Substitutions in a nanobody designed against a DUF7716 domain-containing protein

The starting design was a 121-residue nanobody modelled against a bacterial DUF7716 domain-containing protein, which it contacted mainly through CDR2, with support from CDR3 and the framework.

Target sequence: MRKHQELSLEQIIEQVRVDKLVSDDFCIYGKEDGELRLNSLYWVSAYPDVVEDRDIYPTDVEEQDLQLVYYGEQLIDVLSVALEEKPEASHQDLVEALNYYQQHDSFIKFED

Starting nanobody sequence: DVQLVESGGGLVQAGGSLRLSCAASGFTVRSDSTYWGRQAPGKGREWVSFIGRRRGHKAYASSVKGRFTISRDNAKNTLYLQMNNLKPEDTALYYCAKADGAFFSMESASWGQGTQVTVSS

This is the structural model for those sequences.
Amino acid sequence: MRKHQELSLEQIIEQVRVDKLVSDDFCIYGKEDGELRLNSLYWVSAYPDVVEDRDIYPTDVEEQDLQLVYYGEQLIDVLSVALEEKPEASHQDLVEALNYYQQHDSFIKFED
Amino acid sequence: DVQLVESGGGLVQAGGSLRLSCAASGFTVRSDSTYWGRQAPGKGREWVSFIGRRRGHKAYASSVKGRFTISRDNAKNTLYLQMNNLKPEDTALYYCAKADGAFFSMESASWGQGTQVTVSS
């Protein structure tokens, strides 16, 4: 996923869904912690550096006063598990899966 | 070339604990996402716990969360599953697996032969 750009969560999900070769070397950042929303905008940038057990955010993230929302690896893994369970999952189903993992440290199980 | 060898299973009473080990060769446990799965008699395979490659993010099936802990020892190239407060419904063949690439898929994963865990009431 190309860094240094703003994307909606819908656009991020679609890139992961359609491009199996998408790199996981990105993070998404936002202005607020909290529930992810399909139409919210997120900044795509690099992983934080780790210095003495502290995260140092990329300069472009700090300049915009953004916070880490998801590591790219976690985002891709959550979406992959959800799509393996429900290949026809909607964008809303996938947003629910992302929020579920952040709250429960578990992969969502869709009920039918 | 990839090989996964599970050990540490056995017979235990409900409420007891076991620690499973998975010795890996042909890849490094730090470089790939790895997980534990299980298969109970007469049931399909299910994932139990997962550990990611970069930051080691963990996930647990809801039925084991709070009782099971996944970990790894990079120096020994070994994956672990600490199982506490075991219940009869935890009885299964437990196996470890290496995810293939960035996407998690049980069909495409490399997995071991398994170690039996039997929990008596």

All structures and binding outcomes here were predicted, and none was measured experimentally. Numbering is sequential along each chain and follows no antibody scheme; residues not labelled as the target's belong to the binder.

In CDR2, R53, R54 and R55 faced an acidic and aromatic surface comprising target D24, D25, Y47, D55, Y71 and E73. H57 lay against helical target residues E73, Q74 and D77. W47, F50 and A59 gathered around target F107, while the backbone of K58 and Y60 hydrogen-bonded to target Y101, D105 and S106. In CDR3, F103 met target K20 and S80, and F104 met target V81.

Trial 1. R55I replaced a CDR2 arginine that lay against target Y47 and Y71, hydrogen-bonded to target Y71 and the backbone of target P48, and formed a salt bridge with target D55. As a result, predicted affinity increased, and the variant became the working design. I55 contacted target Y71 and Q74, its backbone bonded to target E73, and the R54 salt bridge moved from target D24 to D25. A compact hydrophobic group may have suited the tyrosine surface well enough to outweigh the lost polar bonds.

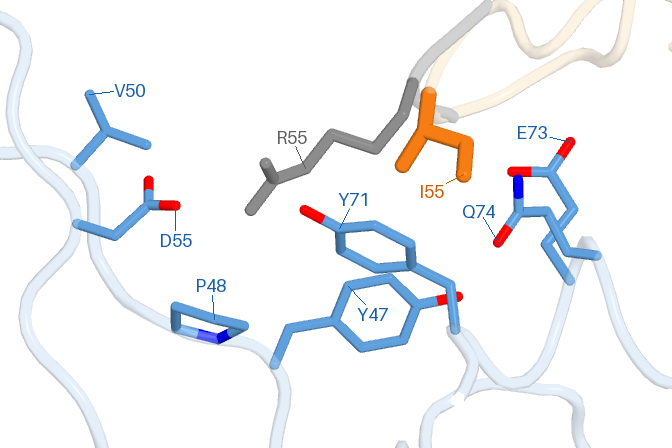
R55I is shown near target Y47, D55, Y71 and Q74, with the old side chain gray, the new one orange and target residues blue. Only one of the repeated predictions is pictured each time, with dashes for its possible hydrogen bonds; the text goes by what most predictions agree on, which may be fewer bonds.

Trial 2. S33T in CDR1 and G52R in CDR2 enlarged residues that only grazed target E73 and D77. When both were applied, predicted binding went down sharply. The variant could not be placed reliably on the target. Crowding near the helix was a possible cause, although neither substitution was tested alone.

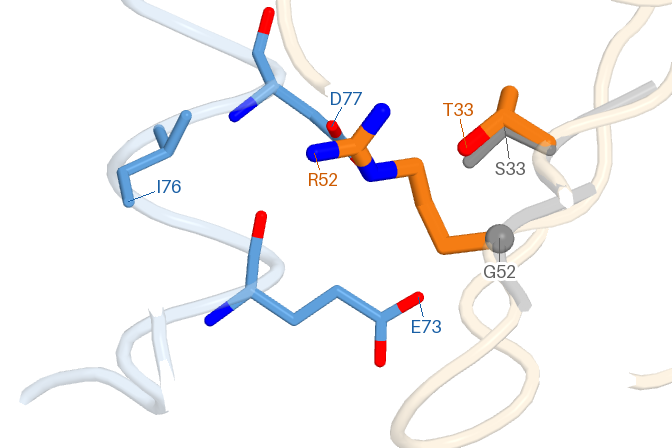
G52R and S33T are shown near target E73, I76 and D77, with the variant superimposed on the earlier design's pose.

Trial 3. R53H and K58M changed two basic CDR2 residues. R53 formed a salt bridge with target D24 and a backbone hydrogen bond to target E73; the K58 backbone bonded to target Y101. Versus the working design, the variant was predicted to be a much weaker binder. Both backbone bonds survived, but H53 offered target D24 only a hydrogen bond, and bonds from Y60 to target D105 and S105 to target E84 disappeared. Removing positive charge opposite an acidic surface probably contributed.

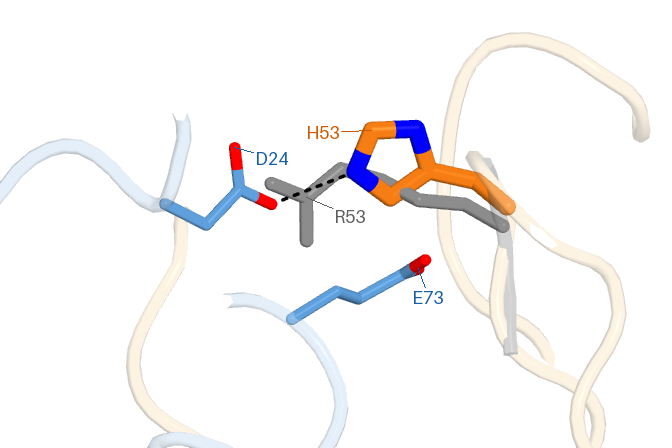
R53H is shown beside target D24 and E73.

Trial 4. R53N replaced the arginine paired with target D24, and M106F replaced a CDR3 methionine whose backbone bonded to target E84. According to the prediction, the pair made the binder worse at holding the target. N53 retained the backbone bond to target E73 without the salt bridge, and F106 made no persistent contact. The missing charge pair was a plausible cause, but the two effects could not be separated.

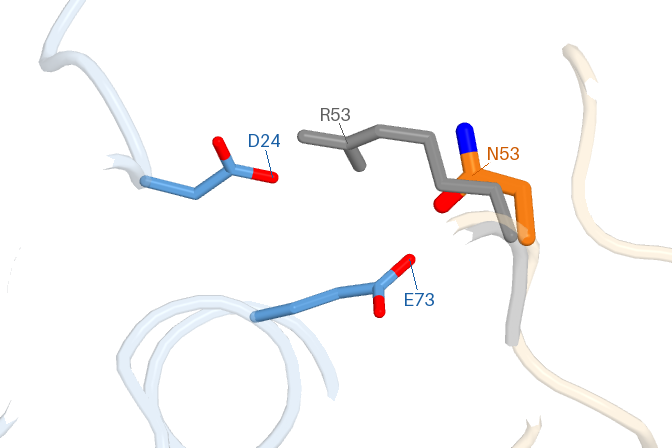
R53N is shown beside target D24 and E73.

Trial 5. A59Y introduced a ring where a CDR2 alanine rested against target F107. The substitution seemed unfavorable to modelled binding. Y59 hydrogen-bonded to target D77 and touched target Y101 and F107, but F50 lost target F107, I55 lost target Q74, and R54 lost its salt bridge to target D25. Accommodating the tyrosine apparently cost more than its new contacts returned.

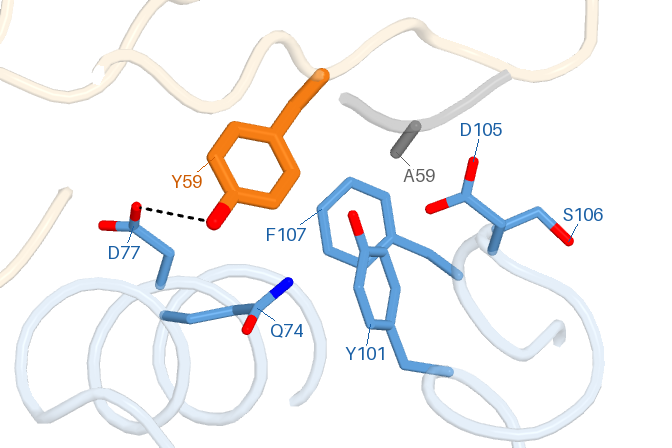
A59Y is shown among target D77, Y101 and F107.

Trial 6. R54F replaced an arginine that paired with target D25 and lay against target Y47, while F103I replaced a CDR3 ring touching target V16, K20 and S80. Computed affinity decreased greatly as a result. F54 settled against target Y47, P48, V50 and Y71, I103 touched target D77 instead of the earlier partners, and CDR3 lost hydrogen bonds to target E84. The new aromatic contacts apparently could not offset the lost salt bridge and altered CDR3 fit.

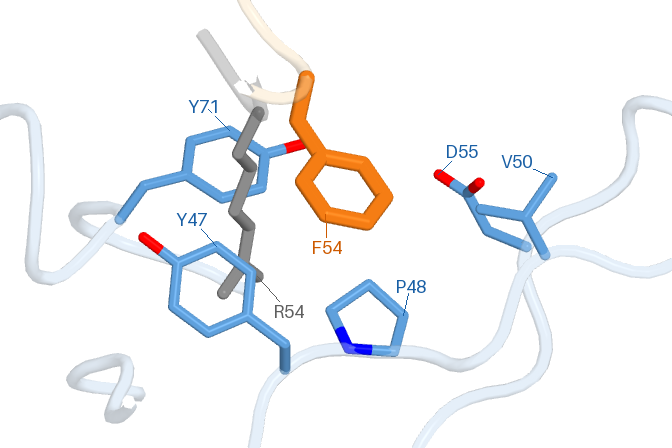
R54F is shown near target Y47, P48, V50 and Y71, with the old binder superimposed on the new pose.

Trial 7. R53Y and R54E replaced the arginines paired with target D24 and D25, respectively. With both applied, predicted binding fell steeply, and no dependable binding geometry emerged. Removing both positive charges while placing a carboxylate near the aspartates probably turned attraction into repulsion.

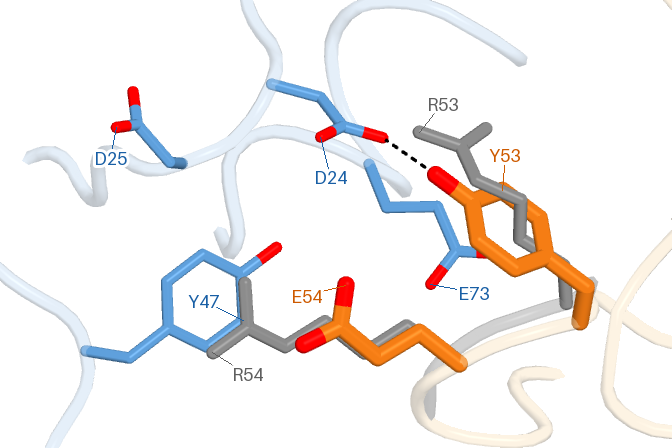
R53Y and R54E are shown with target D24, D25, Y47 and E73.

Trial 8. S105R replaced a CDR3 serine that hydrogen-bonded to target E84. Relative to the working design, the variant was expected to be the weaker binder. R105 only brushed that glutamate and formed no salt bridge. Despite its complementary charge, arginine may have been too long to use a partner already within reach of serine.

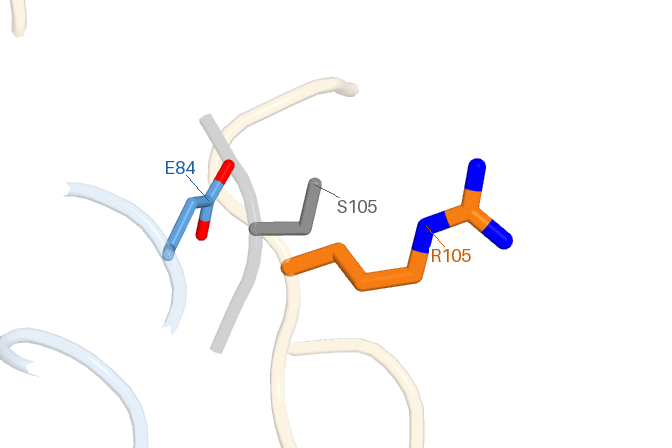
S105R is shown beside target E84.

Trial 9. H57R replaced a histidine that touched target E73 and Q74 and hydrogen-bonded to target D77, while A59T enlarged the alanine facing target F107. The prediction made this binder much worse at holding the target. R57 paired with target D105 instead of contacting the helix, and T59 engaged target Y101, S106 and F107. Backbone bonds from K58 to target Y101 and Y60 to target D105 were lost, suggesting that the new side chains displaced this segment.

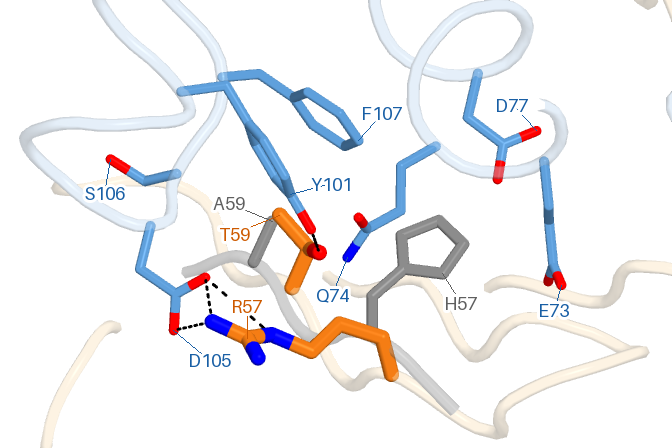
A59T and H57R are shown with target E73, D77, Y101, D105 and F107.

Trial 10. I55R restored arginine where isoleucine touched target Y71 and Q74, and H57F replaced the histidine bonded to target D77. In the working design, the combination appeared highly unfavorable to predicted binding. The model gave no trustworthy arrangement from which to read contacts. Reversing the first substitution probably contributed, but the effect of F57 could not be judged separately.

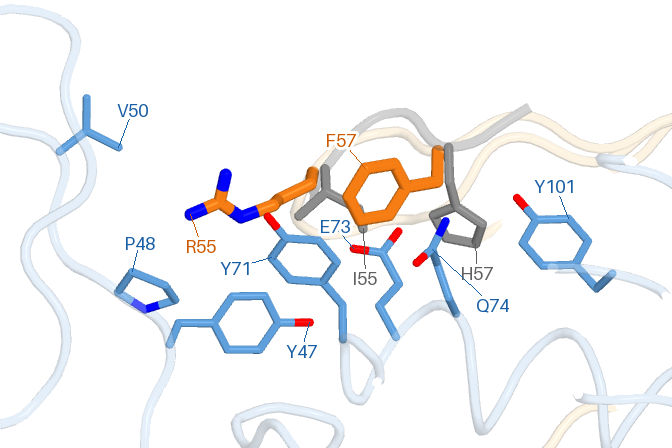
I55R and H57F are shown with target Y47, Y71, E73, Q74 and Y101.

Trial 11. S105T and M106F changed adjacent CDR3 residues that hydrogen-bonded to target E84, the latter through its backbone. As a result of the pair, predicted affinity increased, and both were carried forward. T105 rested against target E84, while F106 kept the backbone bond and contacted target V81, E84 and F107. Covering this largely hydrophobic patch probably helped. F106 had made no lasting contact in trial 4, so its fit appeared to depend on the accompanying residues.

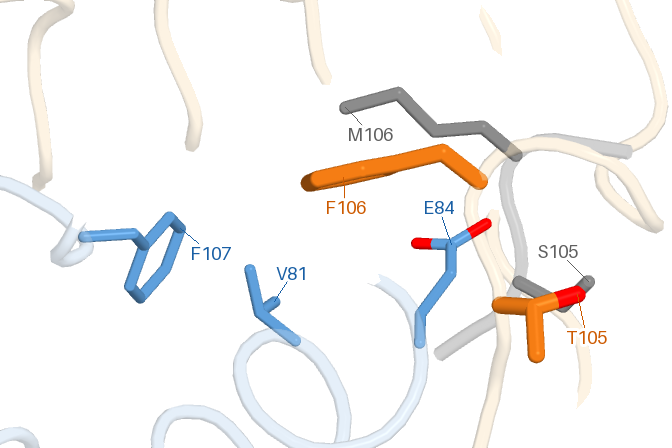
M106F and S105T are shown with target V81, E84 and F107.

Trial 12. V29F in CDR1 and A99S in CDR3 changed residues without sustained target contact. When they were applied, computed binding went up, and both entered the working design. Neither new residue engaged the target. Elsewhere, F103 exchanged target V16 and S80 for target I76, the F104 backbone bonded to target S80, E107 reached target E84, and I55 lost target Q74. An indirect effect on loop shape was possible, but the contacts did not clearly explain the gain.

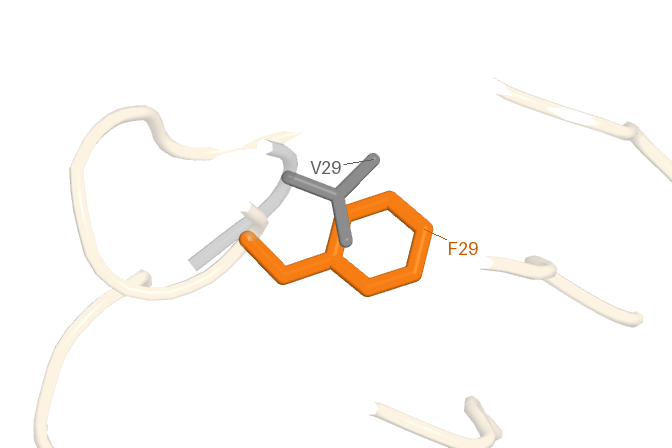
V29F is shown with no target residue near enough to be drawn.

Trial 13. A59K and F106R introduced positive charges at the alanine touching target F107 and the phenylalanine touching target V81 and F107. Versus the working design, the variant was predicted to bind far more weakly. Its position on the target was uncertain. Long, charged side chains were probably ill suited to this hydrophobic patch, despite the acidic residues nearby.

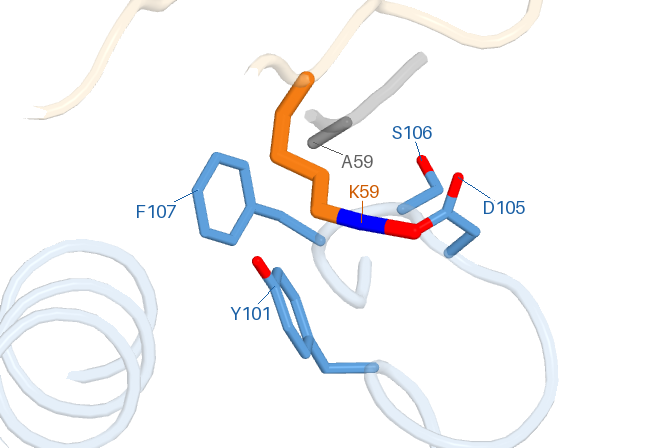
A59K is shown with target Y101, D105, S106 and F107.

Trial 14. A59I and F106I placed isoleucine at the same two positions bordering target F107. According to the prediction, the binder became much worse at holding the target. I59 met target D77, V78 and Y101, and I106 touched only target E84. Both positions lost target F107, as did F50, and Y60 lost its backbone bonds to target D105 and S106. Shape therefore seemed to matter here as well as hydrophobicity.

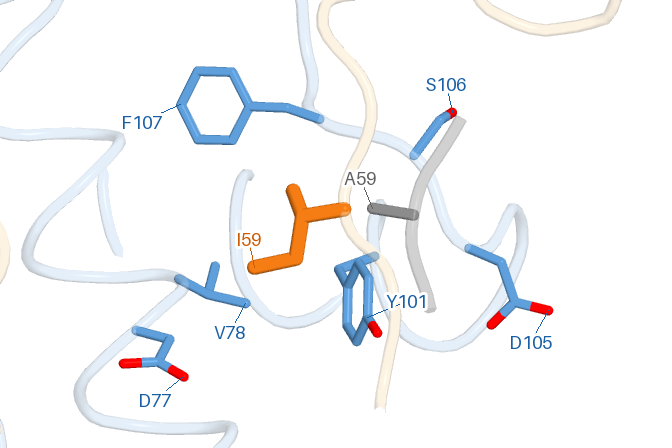
A59I is shown with target D77, V78, Y101 and F107.

Trial 15. F50L replaced a CDR2 ring lying against target D77 and F107, and K58F replaced the lysine whose backbone bonded to target Y101. Together they seemed strongly unfavorable to modelled binding. Both positions kept those contacts, but the Y60 backbone switched from target D105 and S106 to target F107. This shifted pairing, or the lost positive charge, may have been responsible.

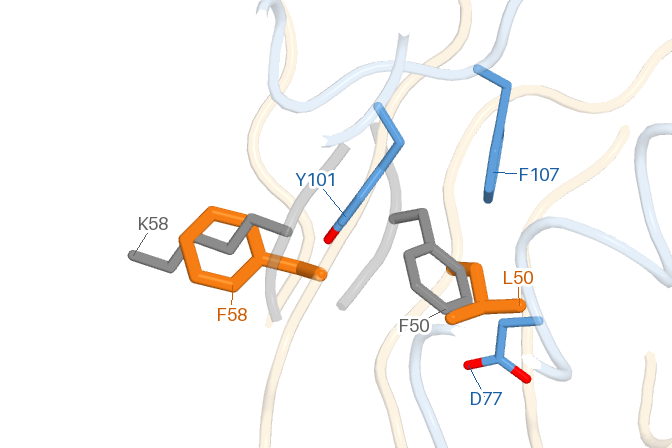
F50L and K58F are shown with target D77, Y101 and F107.

Trial 16. A59S added a hydroxyl to the alanine against target F107. Predicted affinity decreased greatly as a result. S59 still touched that residue and hydrogen-bonded to its backbone, while K65 lost contact with target H104 and F103 shifted from target I76 to S80. These modest changes did not account for so large an effect, although burying a polar group may have been costly.

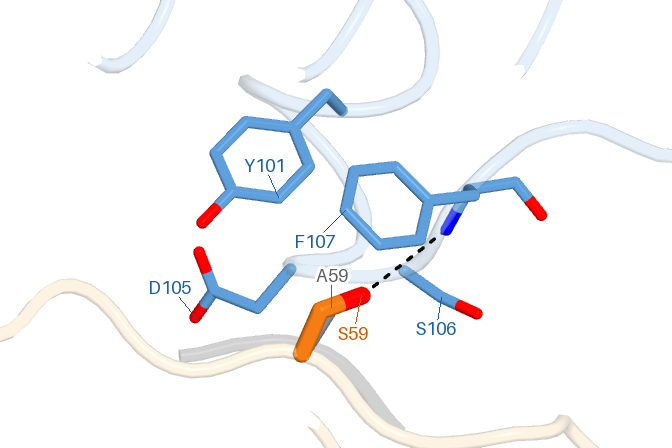
A59S is shown with target Y101, D105, S106 and F107.

Trial 17. H57F replaced the histidine contacting target E73, Q74 and D77, and S108N changed a CDR3 residue with no consistent target contact. With both applied, predicted binding went up, and the pair was retained. F57 gave up the hydrogen bond to target D77 but lay across target E73, Q74, D77 and Y101. R53 gained a salt bridge to target D77, and I55 regained target Q74. Broader ring contact and a new partner for the aspartate probably helped, although a contribution from N108 could not be excluded.

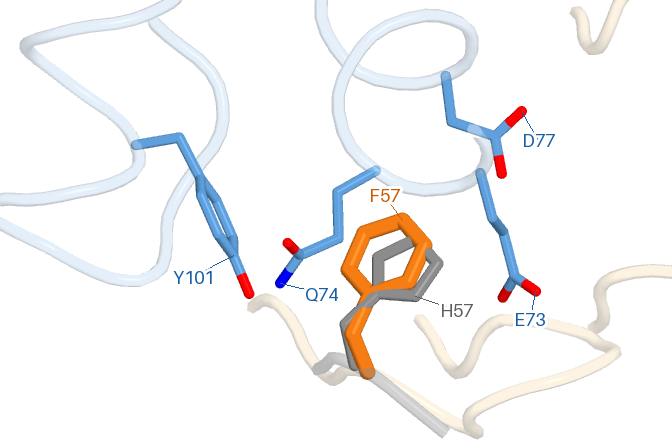
H57F is shown with target E73, Q74, D77 and Y101.

Trial 18. R54F replaced the arginine contacting target D25, Y47 and E73, and K58F replaced the lysine bonded through its backbone to target Y101. Compared with the working design, the variant was expected to be a far weaker binder. No reliable complex was obtained. Each substitution had appeared in an earlier unfavorable pair, consistent with a need for positive charge in this part of CDR2.

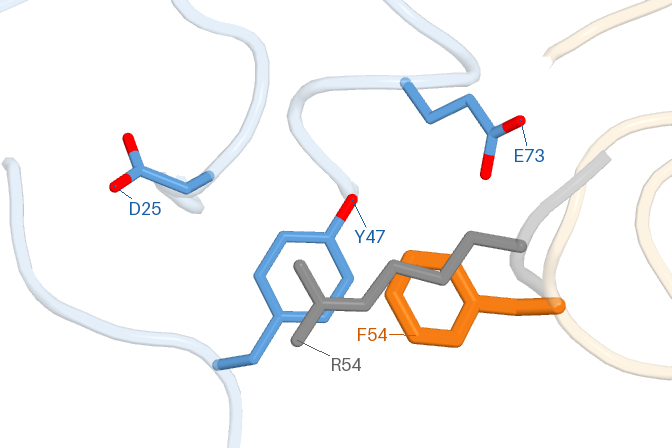
R54F is shown with target D25, Y47 and E73.

Trial 19. F57H restored histidine where phenylalanine spanned target E73, Q74, D77 and Y101, and A59V enlarged the alanine beside target F107. In the prediction, the pair left the binder much worse at holding the target. H57 recovered its hydrogen bond to target D77, and R53 lost its salt bridge there. V59 touched target Y101, S106 and F107, but backbone bonds from K58 to target Y101 and Y60 to target D105 disappeared. The same losses had accompanied threonine in trial 9, suggesting that branching at position 59 disturbed the neighboring backbone.

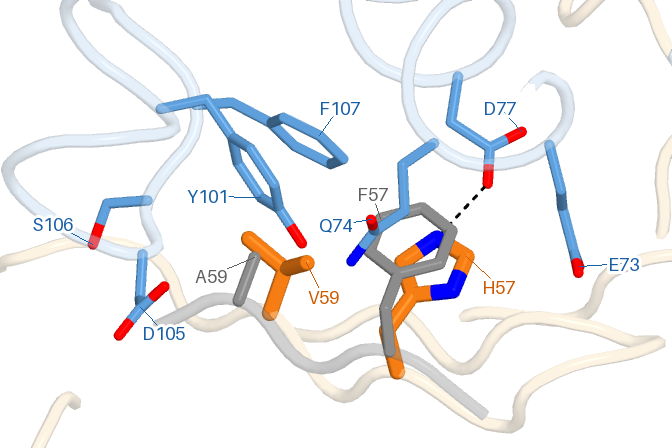
F57H and A59V are shown with target Q74, D77, Y101, D105 and F107.

The best design was that of trial 17, which carried V29F, R55I, H57F, A99S, S105T, M106F and S108N. It was predicted to bind far better than the starting design, and its interface was modelled with confidence.

Final nanobody sequence: DVQLVESGGGLVQAGGSLRLSCAASGFTFRSDSTYWGRQAPGKGREWVSFIGRRIGFKAYASSVKGRFTISRDNAKNTLYLQMNNLKPEDTALYYCAKSDGAFFTFENASWGQGTQVTVSS

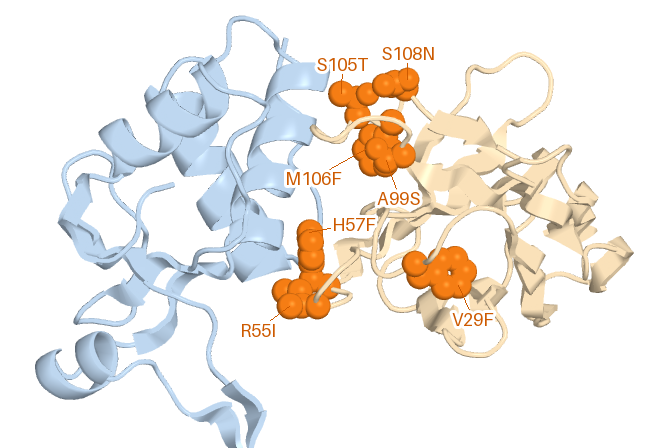
The final complex is shown with the target pale blue, the binder pale orange and side chains that differ from the start as orange spheres.

Overall, the predictions favored a CDR2 that combined positive charge with hydrophobic contact. Arginines at positions 53 and 54 paired with target D24, D25 and D77. Isoleucine suited position 55, against target Y47, Y71 and Q74, and in its presence phenylalanine suited position 57, between the helix and target Y101. Around target F107, the favored arrangement was aromatic W47, F50 and F106 with alanine at position 59, leaving the K58 and Y60 backbone bonded to target Y101, D105 and S106. In CDR3, phenylalanines at positions 103, 104 and 106 covered the helical surface at target I76, S80 and V81, with a small hydroxyl-bearing residue at position 105 beside target E84.

The predictions disfavored every variant that replaced A59, and also arginine at position 105. On the evidence of paired substitutions only, they further argued against replacing F50, R53, R54, K58 or F103, enlarging S33 and G52 together, or placing arginine or isoleucine at position 106. New side-chain contacts were generally not favored when they came at the expense of the backbone hydrogen bonds or the aromatic cluster around target F107.